Nanobody design against a Microbacteriaceae carrier domain

The surface covered by this nanobody was a largely helical face of a carrier domain-containing protein from Microbacteriaceae. It combined a hydrophobic stretch of leucine, alanine and isoleucine with a surround rich in aspartate and glutamate. All structures and rankings here were computed, and none was measured in a laboratory.

Target sequence: MEKDALLELVAEILEVEEASATETLEAQGWDSLANLAFIAEIDERLGVQIDADELAKAVTVDDLQALITAQS

Starting nanobody: EVQLVESGGRLVRTGGSLRLSCAASGSTSSIKVIGWFRQAPGKEREVVALIIGSRGTTWHADFVKGRFTISRDNAKNTVYLQMNSLKPEDTAVYYCAAILGSSRHAYWGQGTQVTVSS

Modelled complex:
């Protein structure tokens, strides 16, 4: 998934106008429910199954992008 | 809107088995993720097992792999958690939860108590 599209998805899940690639997910309000929404959306859009235990380790949007690639 | 009602929680002995049920009603065709969570006293709520997407892929947390199995009966709009080889550490209130869209808003049941005695 392209980084710009991933940032748009993150903003949608967080219900904000724009997500930051440089701030941590937690600093932007990301929580365990955001993880579930992310899992659902990546399955829907890409057919990729994100492991929830690995997702819990993600700190930044770059970590989310790497996880999508690794689990593809 | 979705309503979730859990049932089946009770006292069981270590090594025992139990099946929890989560009856879903309302806009159930809109559910994108549904699954089981648990919360032990003094601990944060944690994800146990999930059914993901229209394909119904299952995921289980590492701490329950080989012991718990999530499944679904679409005709009854019901999700199950089969719990085997129960340990005292499994003692918790078990919740069913669903997410319907890209928003992180979840619908929760009221919970069912599982107590595992030594």
């Amino acid at each position: 998934m392209e980084k710009d599209a991933l940032l748009e998805l993150v903003a949608e899940i967080l219900e904000v106008e724009e997500a930051s690639a440089t701030e941590t997910l937690e600093a932007q309000g990301w929580d365990s429910l955001a993880n579930l929404a992310f899992i659902a959306e990546i399955d829907e859009r890409l057919g990729v199954q994100i492991d929830a235990d690995e997702l819990a380790k993600a700190v930044t949007v770059d970590d989310l992008q790497a996880l999508i690639t690794a689990q593809s | 809107e979705v309503q979730l009602v859990e049932s089946g929680g009770r006292l069981v002995r270590t090594g025992g088995s139990l099946r929890l049920s989560c009856a879903a009603s309302g806009s159930t065709s809109s559910i994108k993720v549904i699954g089981w969570f648990r919360q032990a006293p003094g601990k944060e709520r944690e994800v146990v097992a999930l059914i993901i997407g229209s394909r119904g892929t299952t995921w289980h947390a590492d701490f329950v792999k080989g012991r718990f199995t999530i499944s679904r009966d679409n005709a009854k709009n019901t999700v199950y958690l089969q719990m085997n080889s129960l340990k005292p550490e499994d003692t918790a209130v078990y919740y069913c939860a669903a997410i319907l869209g890209s928003s992180r808003h979840a619908y929760w049941g009221q919970g069912t108590q599982v107590t595992v005695s030594s």

Residues are numbered sequentially along each chain, not by an antibody scheme. In the starting model, the binder's Val33, Phe37, Ile52, Ile99 and Ala106 covered the target's Leu33, Leu36, Ile39 and Ala40. The binder's CDR2 loop lay by target Asp43 and Gln49, while CDR3 reached target Glu12, Glu15, Asp31 and Glu41. Each candidate was made from the best design so far and compared with it.

The first candidate put tyrosine in place of Thr57 in CDR2 and lysine in place of Gly101 in CDR3, and it ranked about the same as the start. The tyrosine kept threonine's contact with target Gln49 and also reached Asp43, but the lysine found no stable partner despite the acidic surface. Hydrogen bonds were both gained and lost elsewhere. Neither edit was kept.

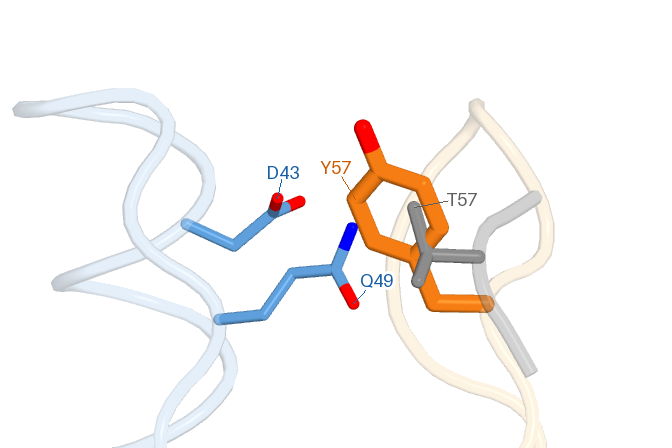
Tyrosine in place of Thr57 beside target Asp43 and Gln49, with the old side chain gray, the new one orange and target residues blue. Only one of the repeated predictions is pictured each time, with dashes for its possible hydrogen bonds; only those that persist from model to model count as bonds in the text.

Proline in place of Arg104 in CDR3 left the ranking essentially unchanged. The arginine had formed a salt bridge with target Asp31, hydrogen-bonded to the Gly29 backbone and rested against Leu33 and Ala34. Proline only grazed target Ile13 and Leu33, and binder Ser103 lost its hydrogen bond to target Glu15. The contacts did not explain why these losses cost so little. Arginine stayed.

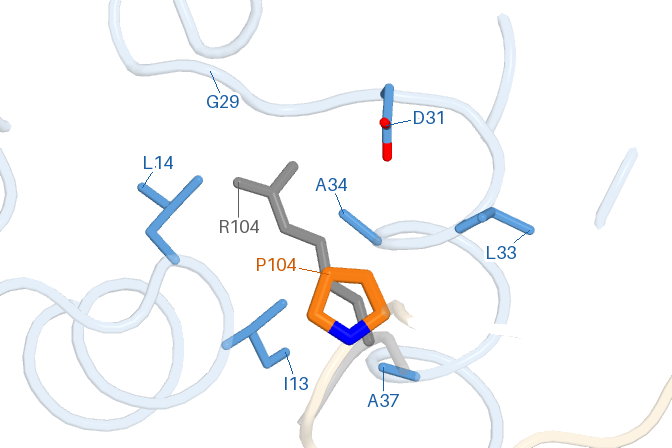
Proline in place of Arg104, with target Ile13, Gly29, Asp31, Leu33 and Ala34.

With tyrosine in place of Val33 in CDR1, the design ranked far worse. Valine had sat against target Ala40, and the edited binder could not be placed reliably. An alanine lets its partner come close to the helix, so there was probably too little room for an aromatic ring.

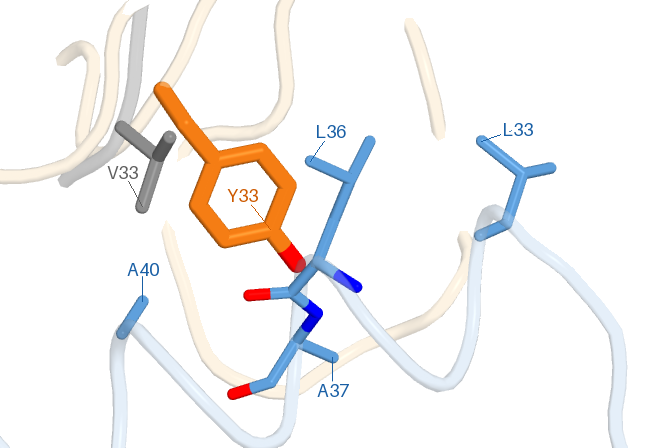
Tyrosine in place of Val33, with target Leu33, Leu36, Ala37 and Ala40.

Isoleucine in place of Arg104 ranked worse. This branched, uncharged side chain could not supply arginine's salt bridge to target Asp31 or its hydrogen-bonding tip. The predicted pose was too uncertain to show what it did instead.

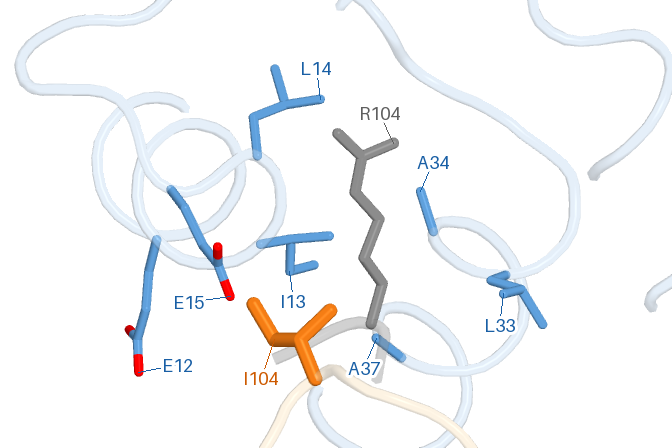
Isoleucine in place of Arg104, laid onto the earlier design's pose near target Ile13, Leu33 and Ala34.

The next candidate had methionine in place of Arg104 and also ranked worse. Methionine lay against target Leu9, Glu12, Ile13 and Glu41, having left arginine's site by Asp31, Leu33 and Ala34. Binder Ser102 also lost a backbone hydrogen bond with target Glu41. The new packing seemed a poor exchange, although lost charge alone could not be the explanation, since proline had been tolerated.

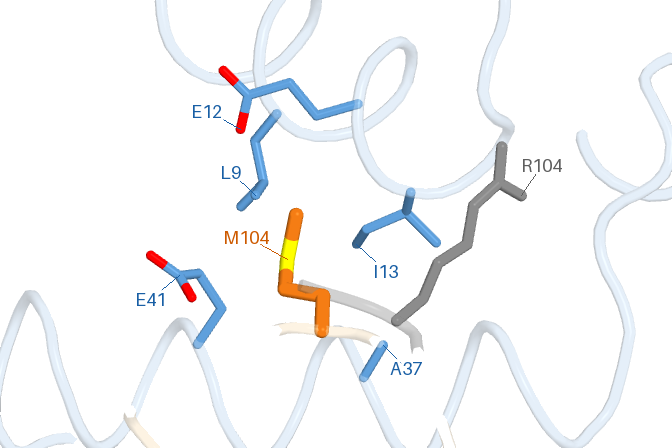
Methionine in place of Arg104 near target Leu9, Glu12, Ile13 and Glu41, with the old binder laid onto the new pose.

Leucine in place of Gly53 in CDR2, with proline in place of Ile99 and glutamate in place of Gly101 in CDR3, ranked about level with the start. Proline kept isoleucine's contact with target Leu36 and added Ala37, while neither the leucine nor the glutamate engaged the target consistently. Binder Val33 gained packing against target Leu36, but binder Arg104 lost its salt bridge, so gains and losses may have cancelled. The edits were dropped.

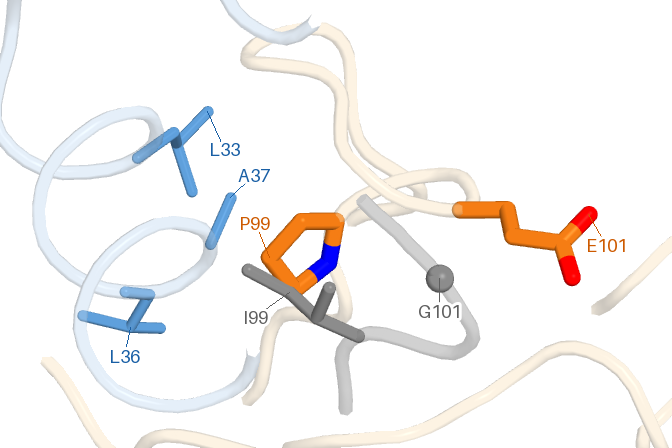
Proline in place of Ile99 and glutamate in place of Gly101, with target Leu33, Leu36 and Ala37.

In CDR2, threonine in place of Arg55 and tyrosine in place of Trp59 made no real difference to the ranking. Threonine gave up arginine's salt bridge to target Asp43 and its hydrogen bond to the Gly47 backbone. Where tryptophan had covered target Asp51 and Ala52, tyrosine met Ile39 and hydrogen-bonded to Asp43, perhaps making up for the arginine. The start remained the best design so far.

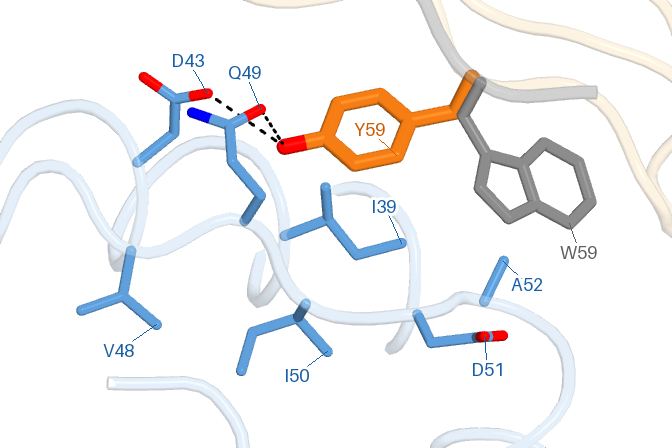
Tyrosine in place of Trp59, with target Ile39, Asp43, Asp51 and Ala52.

A candidate combining phenylalanine in place of Val33, arginine in place of Ile52 and asparagine in place of Trp59 ranked far worse. The original residues had together covered target Ile39, Ala40, Asp43, Asp51 and Ala52, and no dependable pose emerged without them. Crowding at position 33, a charge beside hydrophobic surface and the loss of tryptophan's broad ring were all plausible causes, but they could not be separated.

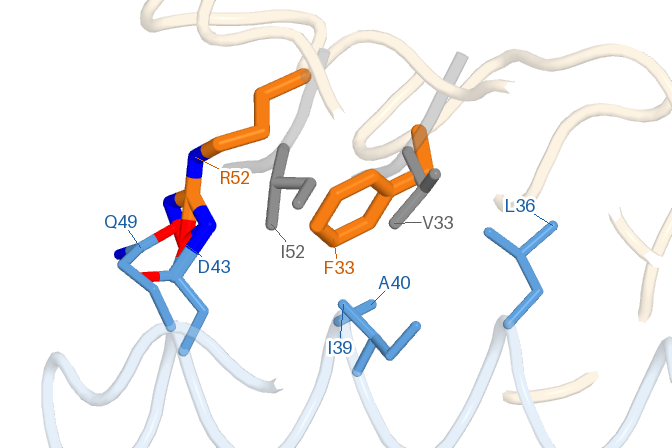
Arginine in place of Ile52 and phenylalanine in place of Val33, with target Leu36, Ile39, Ala40 and Asp43.

Glutamine in place of Gly53, tryptophan in place of Ser102 and threonine in place of Ala106 together ranked worse. Glycine had only brushed target Asp43, whereas in CDR3 the serine had hydrogen-bonded with target Glu12 and Glu41 and the alanine had touched Leu33. Each edit added bulk, but the resulting pose was uncertain and none could be singled out.

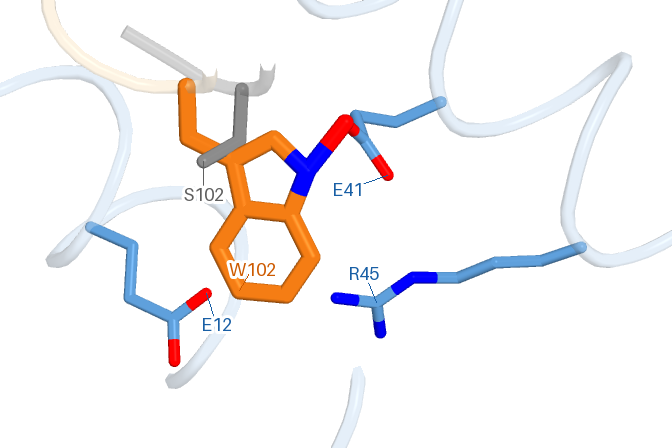
Tryptophan in place of Ser102, with target Glu12, Glu41 and Arg45.

Methionine in place of Val33, paired with valine in place of Ala106, ranked worse. Both edits enlarged side chains that had met the target's hydrophobic stretch, at Ala40 and Leu33 respectively, and the binder's position became unclear. This suggested a close fit with little use for extra hydrophobic bulk, though either edit could have been responsible.

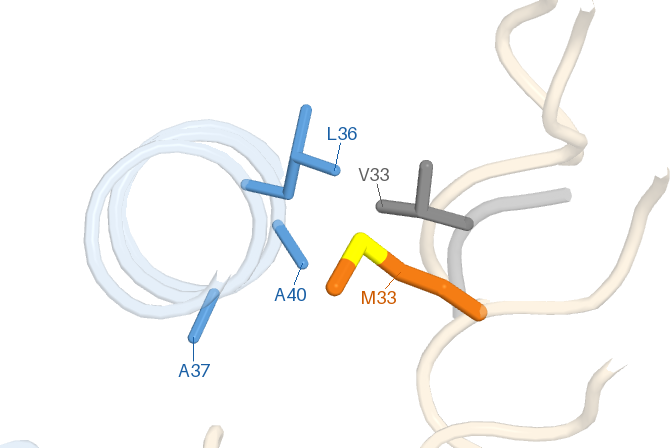
Methionine in place of Val33, with target Leu36, Ala37 and Ala40.

Leucine in place of Gly53, paired with alanine in place of Ser102, ranked better. The leucine had no lasting target contact. Alanine stayed against target Glu12 and Glu41 without serine's hydrogen bonds, which were evidently dispensable. Elsewhere, binder Phe37 gained packing against target Leu33, and binder Ile99 against target Ala37. The contacts pointed toward the alanine, but neither edit was tried alone. Both were carried forward in the new best design so far.

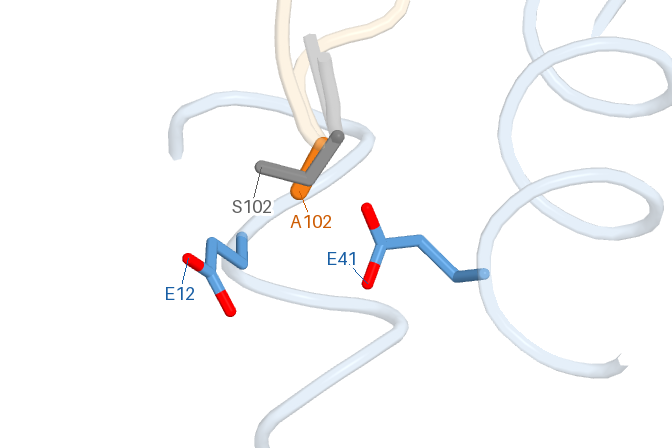
Alanine in place of Ser102, with target Glu12 and Glu41.

Valine in place of Ala102 then ranked better again and was kept. It met the same target residues, Glu12 and Glu41, and binder Arg104 recovered a hydrogen bond to the target's Gly29 backbone that the previous step had lost. Glutamate has a nonpolar stem beneath its charged tip, and valine probably filled the space along those stems more fully than alanine.

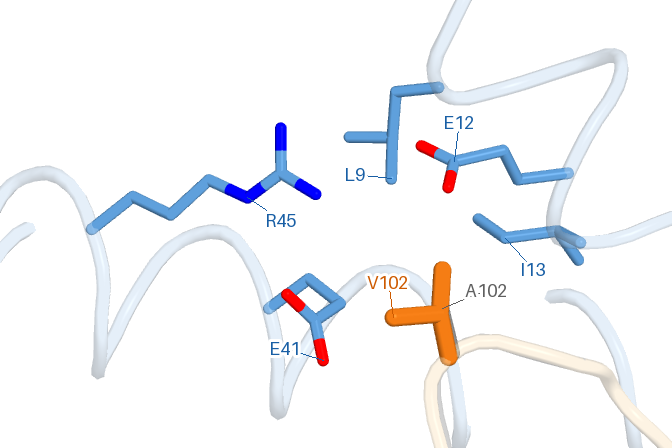
Valine in place of Ala102, with target Leu9, Glu12, Ile13, Glu41 and Arg45.

Proline in place of Arg104, tried on this newer design, ranked far worse. By now the arginine also made a backbone-to-backbone hydrogen bond with target Ile13 and lay against Ile13, Leu14, Asp31, Leu33 and Ala34, with its salt bridge intact. Proline, which has no backbone amide hydrogen to donate, touched only target Glu15, and binder Phe37 and Leu50 lost packing too. The edit probably cost more this time because more of the interface had come to depend on the arginine.

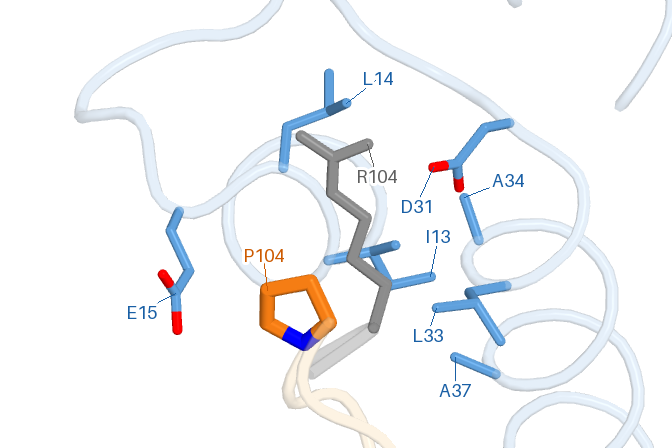
Proline in place of Arg104, with target Ile13, Leu14, Glu15, Asp31, Leu33 and Ala34.

With glycine in place of Arg55, histidine in place of Thr57 and tyrosine in place of His105, the design ranked better. Glycine gave up the salt bridge to target Asp43, and histidine kept the Gln49 contact while losing threonine's hydrogen bond to Asp43. In CDR3, tyrosine only skimmed target Glu15, as histidine had. Binder Val33 gained contact with target Leu36, but other contacts were lost, and the improvement had no clear explanation. All three edits were carried forward.

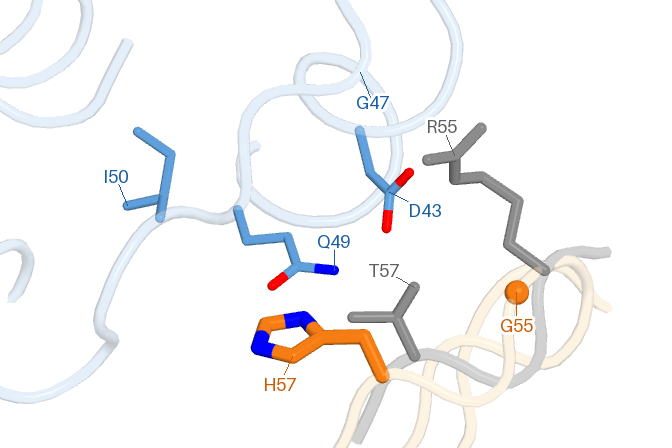
Histidine in place of Thr57 and glycine in place of Arg55, with target Asp43, Gly47 and Gln49.

Asparagine in place of Ser103 in CDR3 ranked far worse. Like serine, it touched and hydrogen-bonded to target Glu15, so the local contacts did not account for the drop. Farther away, binder Ile52 lost contact with target Ala40, and binder Trp59 lost a hydrogen bond to target Asp51. The longer side chain may have shifted how the binder sat.

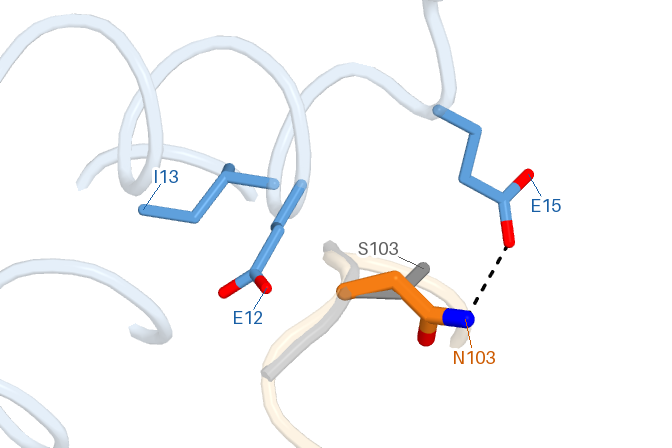
Asparagine in place of Ser103, with target Glu12, Ile13 and Glu15.

The candidate with asparagine in place of Val102 ranked worse. Asparagine kept the packing against target Glu12 and Glu41, and added a hydrogen bond to Glu12 and a backbone-to-backbone one with Ile13. Polar groups must shed water to form such bonds, which can cancel the benefit. Together with the serine and alanine designs, this suggested that compact nonpolar packing suited the position better.

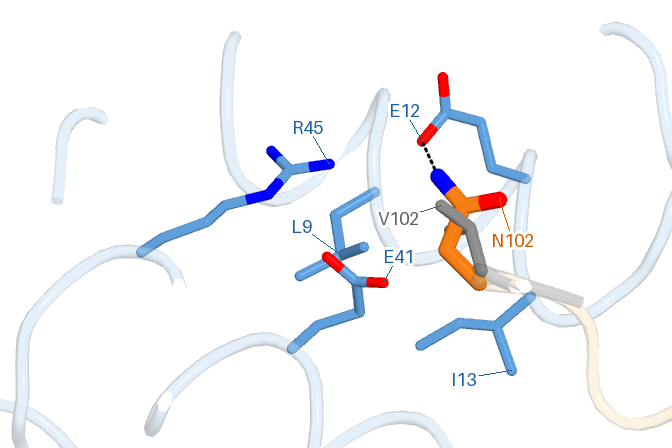
Asparagine in place of Val102, with target Glu12, Ile13 and Glu41.

Valine in place of Arg104 ranked far worse. It still touched target Ile13, Leu33 and Ala34, but lost the salt bridge and packing with Asp31 and the backbone hydrogen bond with Ile13. In this design, hydrophobic contact alone apparently could not replace arginine's reach and polar interactions.

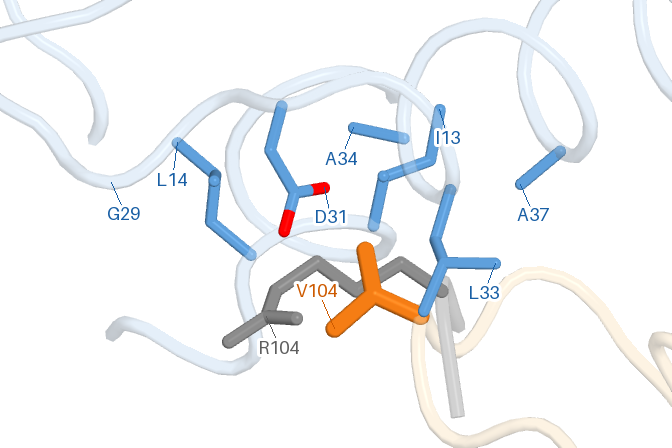
Valine in place of Arg104, with target Ile13, Asp31, Leu33 and Ala34.

The best design overall carried leucine in place of Gly53, glycine in place of Arg55, histidine in place of Thr57, valine in place of Ser102 and tyrosine in place of His105. It ranked far better than the start, and its interface was predicted with confidence.

Final nanobody: EVQLVESGGRLVRTGGSLRLSCAASGSTSSIKVIGWFRQAPGKEREVVALIILSGGHTWHADFVKGRFTISRDNAKNTVYLQMNSLKPEDTAVYYCAAILGVSRYAYWGQGTQVTVSS

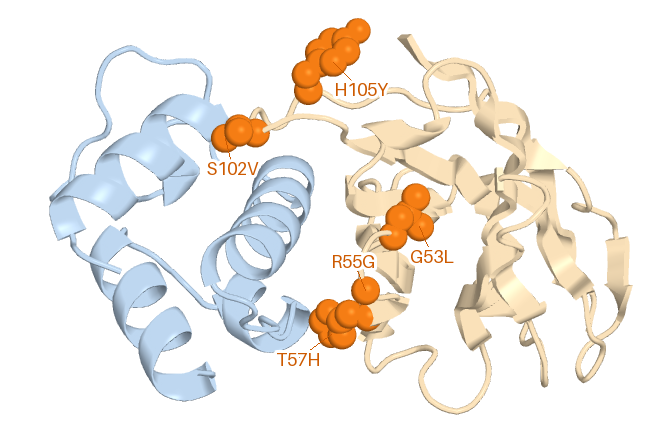
The whole final complex, with the target pale blue, the binder pale orange and the side chains that differ from the start as orange spheres.

The predictions favored a binder with a close hydrophobic fit over target Leu33, Leu36, Ala37, Ile39 and Ala40, supplied by binder Val33, Phe37, Leu50, Ile52, Ile99, Ala106 and Trp108. In CDR3 they favored a compact nonpolar residue at 102, with valine the best tried, serine at 103 facing target Glu15, and arginine at 104 reaching target Asp31. Binder Lys32 formed salt bridges with target Glu41 and Glu44 but was never varied. Binder Trp59 hydrogen-bonded to target Asp51, while a CDR2 salt bridge to target Asp43 appeared optional.

The predictions argued against enlarging binder Val33, and less directly Ala106, which changed only alongside other edits. They also disfavored asparagine at 102 or 103 and the replacement of Arg104, which was tolerated only with proline in the starting design. Even on this acidic surface, added hydrogen bonds were an unreliable guide to predicted binding.